Sequence changes in a nanobody designed against 5-formyltetrahydrofolate cyclo-ligase

The target is a bacterial 5-formyltetrahydrofolate cyclo-ligase: MDKAEARRTALAARDEAHDPERDRFAQARLRTALAPLAGRPIAGFLPIGTEIDPLPIMAELATEGPVGVPITPSLGHPLSFRAWTPETPLIDGKFGTRWPAEGDEVVPEVLIVPLVGFDRAGNRLGYGGGFYDRTLEALRAVRPTVAVGYAYAAQELEELPLEPTDQPLDAIVTEAETLRFT

The starting nanobody, numbered sequentially along its chain: EVQLVESGGGLVQPGGSLRLSCAASGFTFSSYWMSWVRQAPGKGLEWVAVISKDGSDTDYVDSVKGRFTISRDNAKKSLYLQMNSLRAEDTAVYYCARLAPGSTIPRMTFDVRGQGTLVTVSS

Co-folded model of the target and the binder:
């Protein structure tokens, strides 16, 4: 299975799994997984389409310490993150993204990572732009950085096409379980 | 059948220019963001440039900014890459790619890619 076919399969499974009740169960698990890390700088994401929703947990974490969301620079660059709360005004960015107009930079020690697919070994299939891999590589070159994948259980794939530049996850949280790889 | 067919590659000296073309068929071209990606020998795929549905928004990898221009002609269902001031490091197979619906930066993905056209920049 090549990466394009794997992405199509996993995105179709995500579309079918997208559901507020699954989000609620996944959020409870994410809360538990991140509780020991509360107060540290954390990057979340603003969900698009049928992505699993981390926003309620990001809002809770923002009361404990800095929470950032991606601001996309140019192709080939790592992400940077800008401070976010539920009240933060968002502006339209390039190519259908939205991000805070203003705010401090957040240099995360913990990232909630969106993904298209994953396996039980902690490998992930991203969207193909390489932004999170470059971002994790850059952050991990400076300090220990925890990567927590966040997805529906249905996005699990039996075998993932891998590349040498892929950055590993430390855990994956779904509505069904929490997988830990360290 | 959705098809993307690249052309215009070849051998060129450093400092030279090439114009790549991509002919699209089998889908509503104007409804999709389009991109050029490349693969240098022994390297992974690199996103080179991206263009919005109506051509009003573009982005480029830093190494090609100011030298390459992505454009599209929706009436002709064609995507183009004008490559000027070519360097040896631009040597790669260049692919035309259709971005999947709902793509955003940083969540870009393509669902269709052409067969590619080889660009060799060498003395």
């Amino acid at each position: 299975m090549d990466k394009a076919e794997a992405r199509r399969t996993a995105l179709a499974a995500r579309d079918e799994a997208h559901d507020p009740e699954r989000d609620r169960f996944a959020q409870a698990r994410l809360r538990t997984a991140l509780a020991p890390l509360a107060g540290r700088p954390i990057a979340g994401f603003l969900p698009i389409g049928t992505e699993i929703d981390p926003l309620p947990i990001m809002a809770e974490l923002a009361t404990e310490g800095p929470v950032g969301v991606p601001i996309t620079p140019s192709l080939g660059h790592p992400l940077s993150f800008r401070a976010w709360t539920p009240e933060t005004p968002l502006i339209d960015g390039k190519f259908g993204t939205r991000w805070p107009a203003e705010g401090d930079e957040v240099v995360p020690e913990v990232l909630i990572v969106p993904l298209v697919g994953f396996d039980r070994a902690g490998n992930r299939l991203g969207y193909g732009g390489g932004f999170y891999d470059r971002t994790l590589e850059a952050l991990r070159a400076v300090r220990p950085t925890v990567a927590v994948g966040y997805a529906y259980a249905a996005q699990e794939l039996e075998e993932l096409p891998l590349e040498p530049t892929d950055q590993p996850l430390d855990a994956i949280v779904t509505e069904a379980e929490t997988l830990r790889f360290t | 059948e959705v098809q993307l067919v690249e052309s215009g590659g070849g051998l060129v000296q450093p400092g030279g220019s090439l114009r790549l073309s991509c002919a699209a068929s089998g889908f509503t071209f104007s409804s999709y963001w389009m991109s050029w990606v490349r693969q240098a020998p022994g390297k992974g795929l690199e996103w080179v440039a991206v263009i919005s549905k109506d051509g009003s928004d573009t982005d480029y990898v830093d190494s090609v900014k100011g030298r390459f221009t992505i454009s599209r002609d929706n009436a002709k269902k064609s995507l183009y890459l004008q490559m000027n001031s070519l360097r040896a490091e631009d040597t790669a197979v260049y692919y035309c790619a259709r971005l999947a619906p709902g793509s955003t930066i940083p969540r870009m993905t393509f669902d269709v890619r052409g067969q590619g056209t080889l660009v060799t920049v060498s003395s």

All structures and outcomes here are computed predictions, untested by experiment.

What happens when the binder has phenylalanine in place of Ser103 and leucine in place of Thr109, both in CDR3?

Result: Predicted affinity is about the same, and the starting design remains the parent sequence. Phe103 reaches target Leu46, Leu90 and Arg98, but Leu109 loses threonine's hydrogen bond to the target's Tyr127 backbone. Gain and loss may cancel.

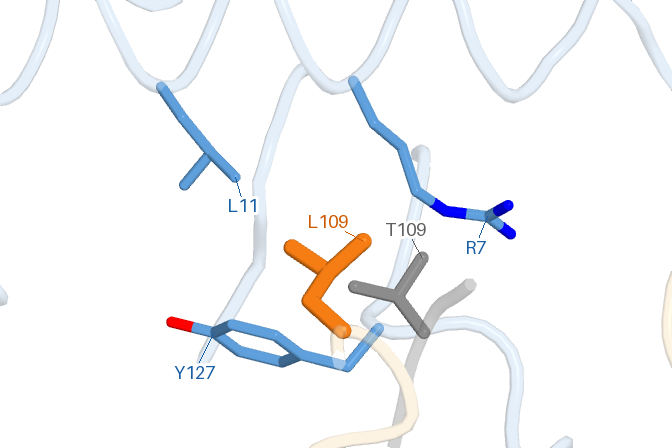
Leucine (orange) in place of Thr109 (gray), with target Arg7, Leu11 and Tyr127 (blue). Each close-up shows one of several predicted models, with close polar atoms joined by dashes; the text counts only contacts that most of the models share.

What about tyrosine in place of Val50 in CDR2 and tryptophan in place of Met108 in CDR3?

Result: Predicted affinity decreases sharply, and the variant is dropped. Val50 and Met108 rest against target Phe95 and Leu75, respectively. Bulky rings may not fit there, but the variant cannot be placed reliably, so its contacts are unknown.

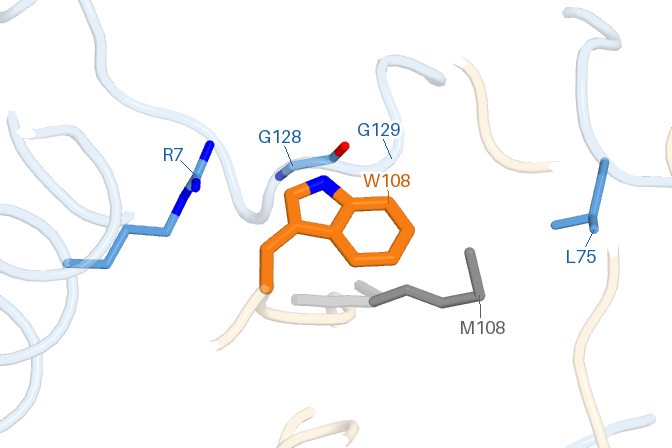
Tryptophan in place of Met108, overlaid on the parent pose, with target Arg7, Leu75, Gly128 and Gly129.

How does CDR3 respond to leucine in place of both Ile105 and Arg107?

Result: The variant performs about equally in silico and is not kept. Leu105 still meets target Phe95 but leaves Phe131. Leu107 gives up arginine's salt bridge to target Glu51 and lies against Pro114, Tyr127 and Tyr132. This hydrophobic contact, with new hydrogen bonds elsewhere, may compensate.

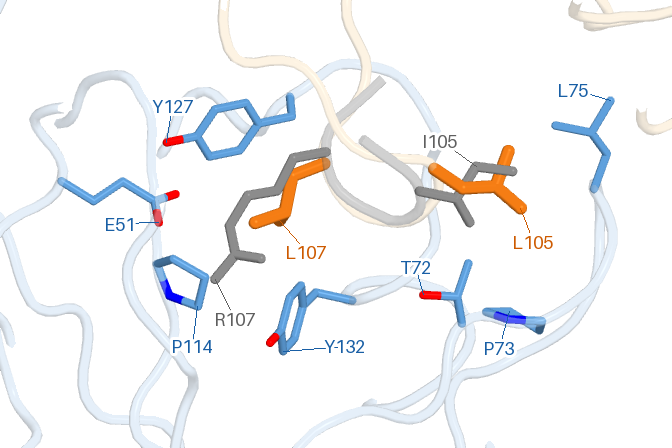
Leucine in place of Ile105 and Arg107, with target Glu51, Thr72, Pro114, Tyr127 and Tyr132.

What comes of tyrosine in place of Trp33 in CDR1 and isoleucine in place of Thr58 in CDR2?

Result: The pair is predicted to improve binding and enters the parent sequence. Tyr33 preserves the contact with target Phe95 and adds a hydrogen bond to its backbone, as binder Asp57 also does. Ile58 keeps threonine's main-chain bond to target Lys94. The added bonds may help, though neither replacement is tested alone.

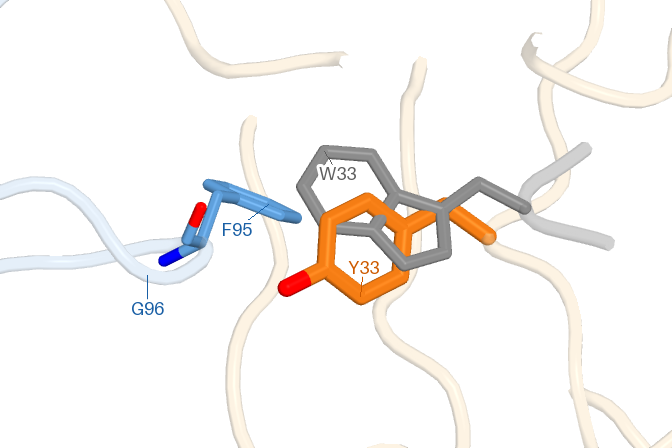
Tyrosine in place of Trp33, with target Phe95 and Gly96.

What if the binder has glutamine in place of both Asp59 in CDR2 and Arg107 in CDR3?

Result: This variant underperforms in silico and is set aside. Gln59 retains aspartate's hydrogen bond to the target's Leu75 backbone. Gln107 trades the salt bridge with target Glu51 for a hydrogen bond and loses the bond to the Leu46 backbone, while binder Asp57 loses its bond to target Phe95. These polar losses may account for the decline.

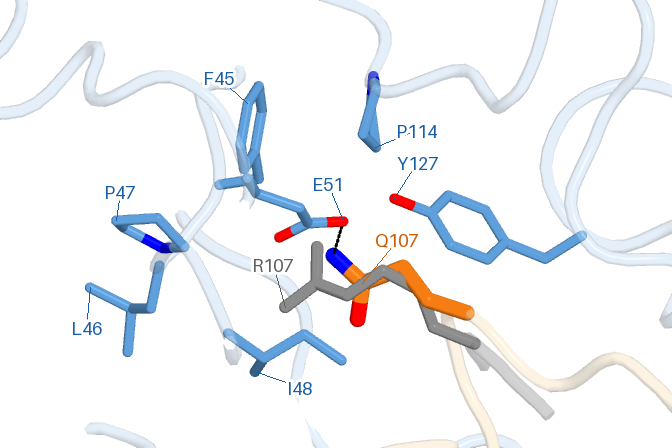
Glutamine in place of Arg107, with target Leu46, Ile48, Glu51 and Tyr127.

What is the effect of glutamine in place of both Ile51 in CDR2 and Pro106 in CDR3?

Result: Predicted affinity hardly moves, and the parent sequence stands. Either residue at position 51 only grazes target Phe95. Gln106 exchanges proline's nonpolar contacts with target Leu79 and Phe131 for hydrogen bonds to Thr72 and the Pro70 backbone, apparently an even trade.

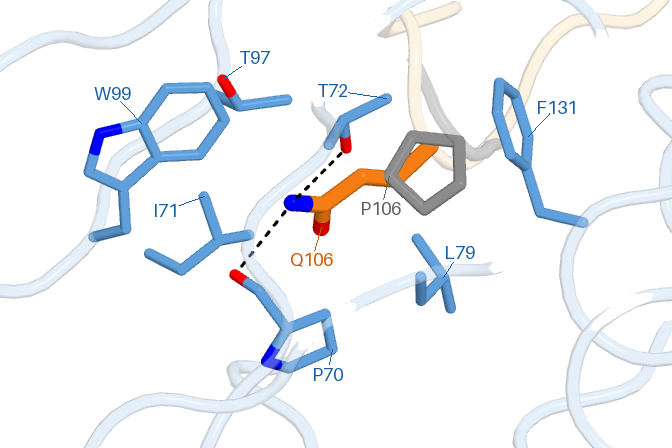
Glutamine in place of Pro106, with target Pro70, Thr72, Leu79 and Phe131.

How does the binder fare with leucine in place of Val50 and tryptophan in place of Ser103?

Result: Modelled binding is essentially unchanged, so neither is adopted. Leu50 keeps valine's contact with target Phe95 but loses Leu75. Trp103 leans on that same phenylalanine, which serine scarcely reaches, yet the pair shows no net benefit.

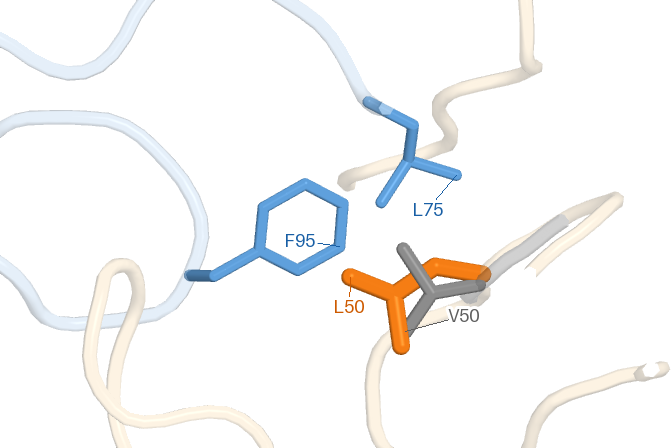
Leucine in place of Val50, with target Leu75 and Phe95.

What about isoleucine in place of both Val50 and Thr109?

Result: Predicted affinity increases, and this variant becomes the parent sequence. Ile50 stays against target Phe95 while losing Leu75. Ile109 gives up the hydrogen bond to target Tyr127 but lies against both that residue and Arg7, and binder Met108 gains contact with target Phe131. Better nonpolar packing is a plausible cause, with each replacement's share unknown.

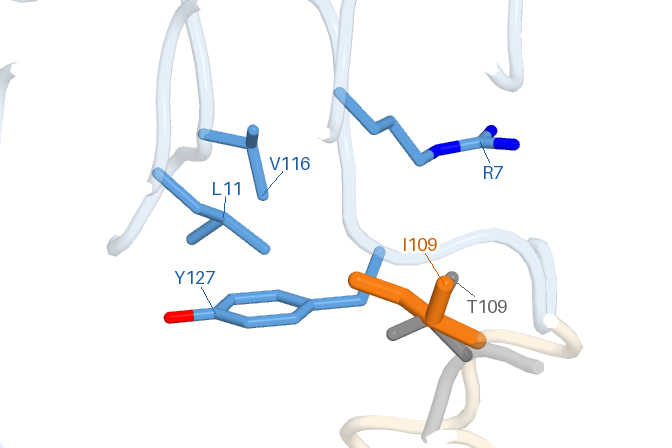
Isoleucine in place of Thr109, with target Arg7, Leu11, Val116 and Tyr127.

What follows from glutamate in place of both Asp59 in CDR2 and Thr104 in CDR3?

Result: The replacements are predicted to diminish binding and are discarded. Glu59 forms a salt bridge with target Lys94 but loses aspartate's bond to the Leu75 backbone. Glu104 presses against target Ile48 and Thr97, which threonine only brushes. The lost bond, or a charge beside a hydrophobic side chain, may outweigh the new bridge.

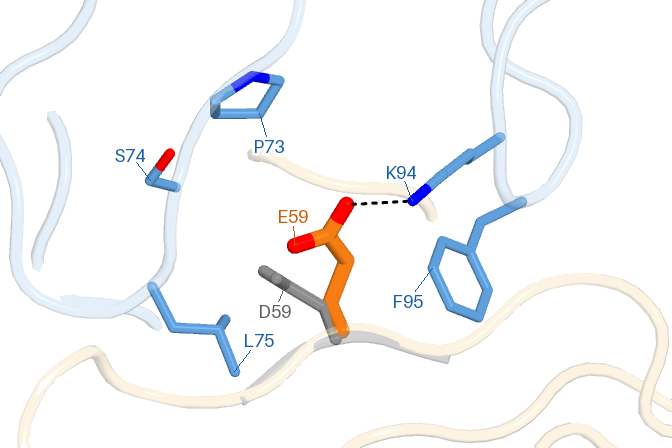
Glutamate in place of Asp59, with target Leu75, Lys94 and Phe95.

What happens with serine in place of Asp57 in CDR2 and leucine in place of Ile109?

Result: Predicted affinity decreases, leaving the parent sequence as it is. Ser57 still meets target Lys94 and Phe95 but lacks aspartate's hydrogen bond to the Phe95 backbone. Leu109 touches the same target residues as isoleucine, so the missing bond is the more visible explanation, although side-chain shape could also matter.

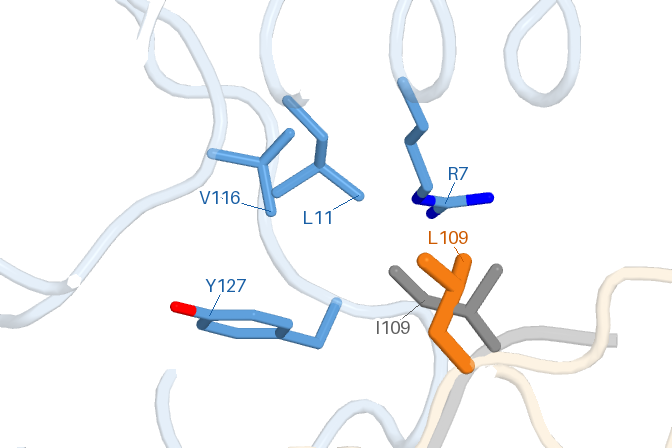
Leucine in place of Ile109, with target Arg7, Leu11, Val116 and Tyr127.

How do leucine in place of Ile105 and threonine in place of Arg107 compare with the parent sequence?

Result: They are predicted to impair binding and are not retained. Leu105 keeps contact with target Phe95 and Phe131. Thr107 meets only target Tyr127, losing arginine's links to Leu46, Ile48 and Glu51. Unlike the leucine tried there earlier, threonine may offer too little hydrophobic surface to compensate.

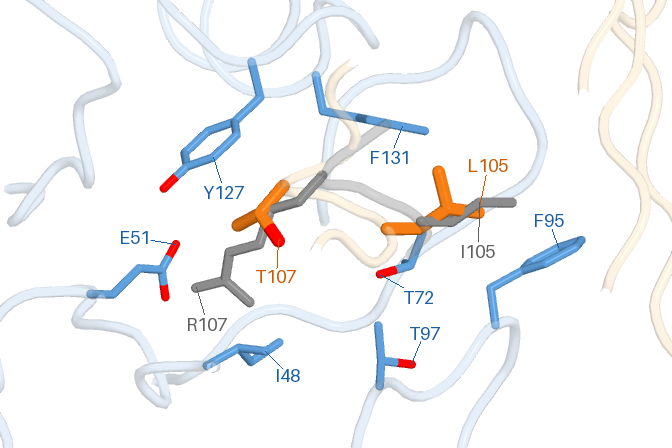
Leucine in place of Ile105 and threonine in place of Arg107, with target Glu51, Phe95, Tyr127 and Phe131.

What comes of isoleucine in place of Tyr33 and, in CDR3, glutamine in place of Gly102?

Result: The variant outperforms the parent sequence in silico and succeeds it. Ile33 sits against target Phe95 as tyrosine does, and Gln102 skims target Ile48, Gly49 and Thr50, where glycine only grazes Ile48. Binder framework residue Trp47 gains packing against target Gly128. These modest changes do not clearly explain the gain.

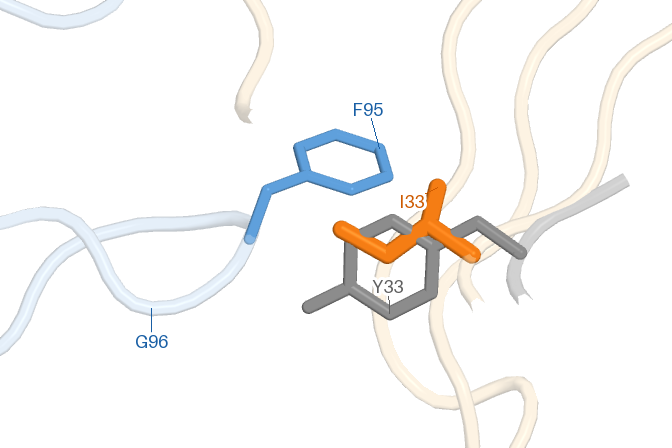
Isoleucine in place of Tyr33, with target Phe95 and Gly96.

What if the binder has valine in place of Ile58 and threonine in place of Gln102?

Result: Predicted binding holds level, and the parent sequence is retained. Both positions make only glancing contact before and after, 58 near target Phe95 and 102 near target Ile48, which may explain their tolerance.

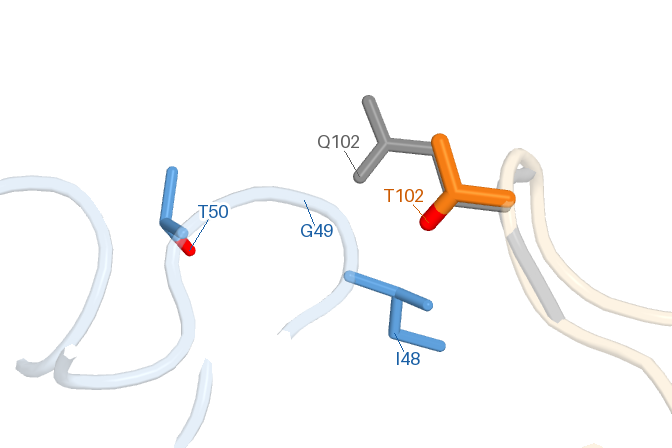
Threonine in place of Gln102, with target Ile48, Gly49 and Thr50.

How does CDR3 respond to leucine in place of both Ala100 and Ile105?

Result: The variant underperforms in silico and is dropped. Leu100 just reaches target Leu11, whereas alanine has no steady contact, and Leu105 keeps isoleucine's partners. Elsewhere, binder Asp57 and Thr104 lose hydrogen bonds to target Phe95, and binder Met108 loses one to target Gly128, suggesting a subtly altered fit.

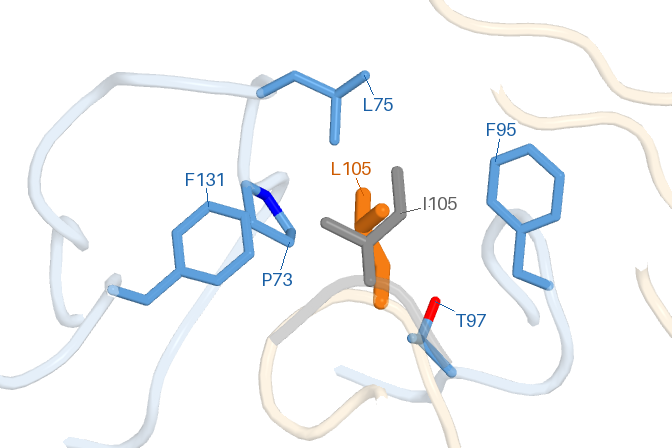
Leucine in place of Ile105, with target Pro73, Phe95 and Phe131.

What is the effect of tryptophan in place of Ile33 and methionine in place of Ile105?

Result: Predicted affinity decreases greatly, so the parent sequence stays. Trp33 spreads beyond target Phe95 onto Lys94 and Gly96. Met105 leaves isoleucine's site at target Pro73, Phe95 and Phe131 for Pro70, Pro114, Tyr127 and Tyr132. Binder Trp47, Asp59 and Thr104 also lose contacts, so the larger ring and longer chain may displace the nanobody.

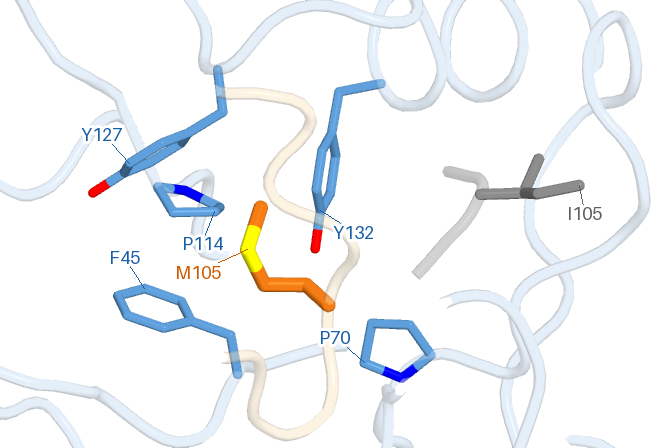
Methionine in place of Ile105, with the parent binder overlaid on the variant's pose near target Pro70, Pro114, Tyr127 and Tyr132.

What about tyrosine in place of Asp57 and glycine in place of Asp59?

Result: This pair is predicted to impair binding severely and is discarded. Tyr57 still rests on target Lys94 and Phe95 but loses the hydrogen bond to the Phe95 backbone. Gly59, lacking a side chain, loses aspartate's packing and its bond to the target's Leu75 backbone. Removing both polar anchors probably loosens CDR2.

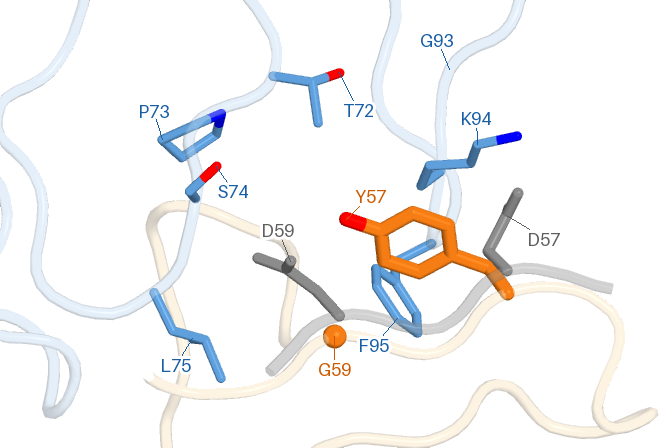
Tyrosine in place of Asp57 and glycine in place of Asp59, with target Leu75, Lys94 and Phe95.

The best design overall far outperforms the start in silico. It carries isoleucine in place of Trp33, Val50, Thr58 and Thr109, and glutamine in place of Gly102.

Its sequence: EVQLVESGGGLVQPGGSLRLSCAASGFTFSSYIMSWVRQAPGKGLEWVAIISKDGSDIDYVDSVKGRFTISRDNAKKSLYLQMNSLRAEDTAVYYCARLAPQSTIPRMIFDVRGQGTLVTVSS

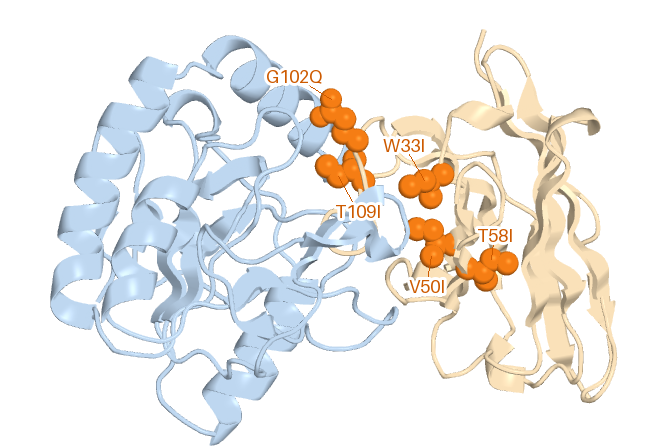
The final complex, with the target pale blue, the binder pale orange and side chains that differ from the start as orange spheres.

What does this target want from a binder?

The predictions favor compact hydrophobic side chains around target Phe95, Leu75 and Phe131. Binder Ile33, Ile50 and Ile105 surround that Phe95, while binder Trp47 and Met108 cover target Leu75 and hydrogen-bond to the Gly128 backbone. Binder Ile109 adds packing against target Arg7 and Tyr127.

They also favor keeping the polar anchors: binder Asp57 and Asp59 bond to the target backbone at Phe95 and Leu75, respectively, and binder Arg107 pairs with target Glu51. Leucine at 107 is tolerated in one variant, and binder positions 58 and 102 appear permissive.

The predictions argue against replacing either aspartate, putting glutamine or threonine at 107, or introducing bulky aromatics at 33, 50 and 108. No variant that replaces binder Ile105 improves predicted binding. Because the replacements come in pairs, each preference for a single position remains an inference.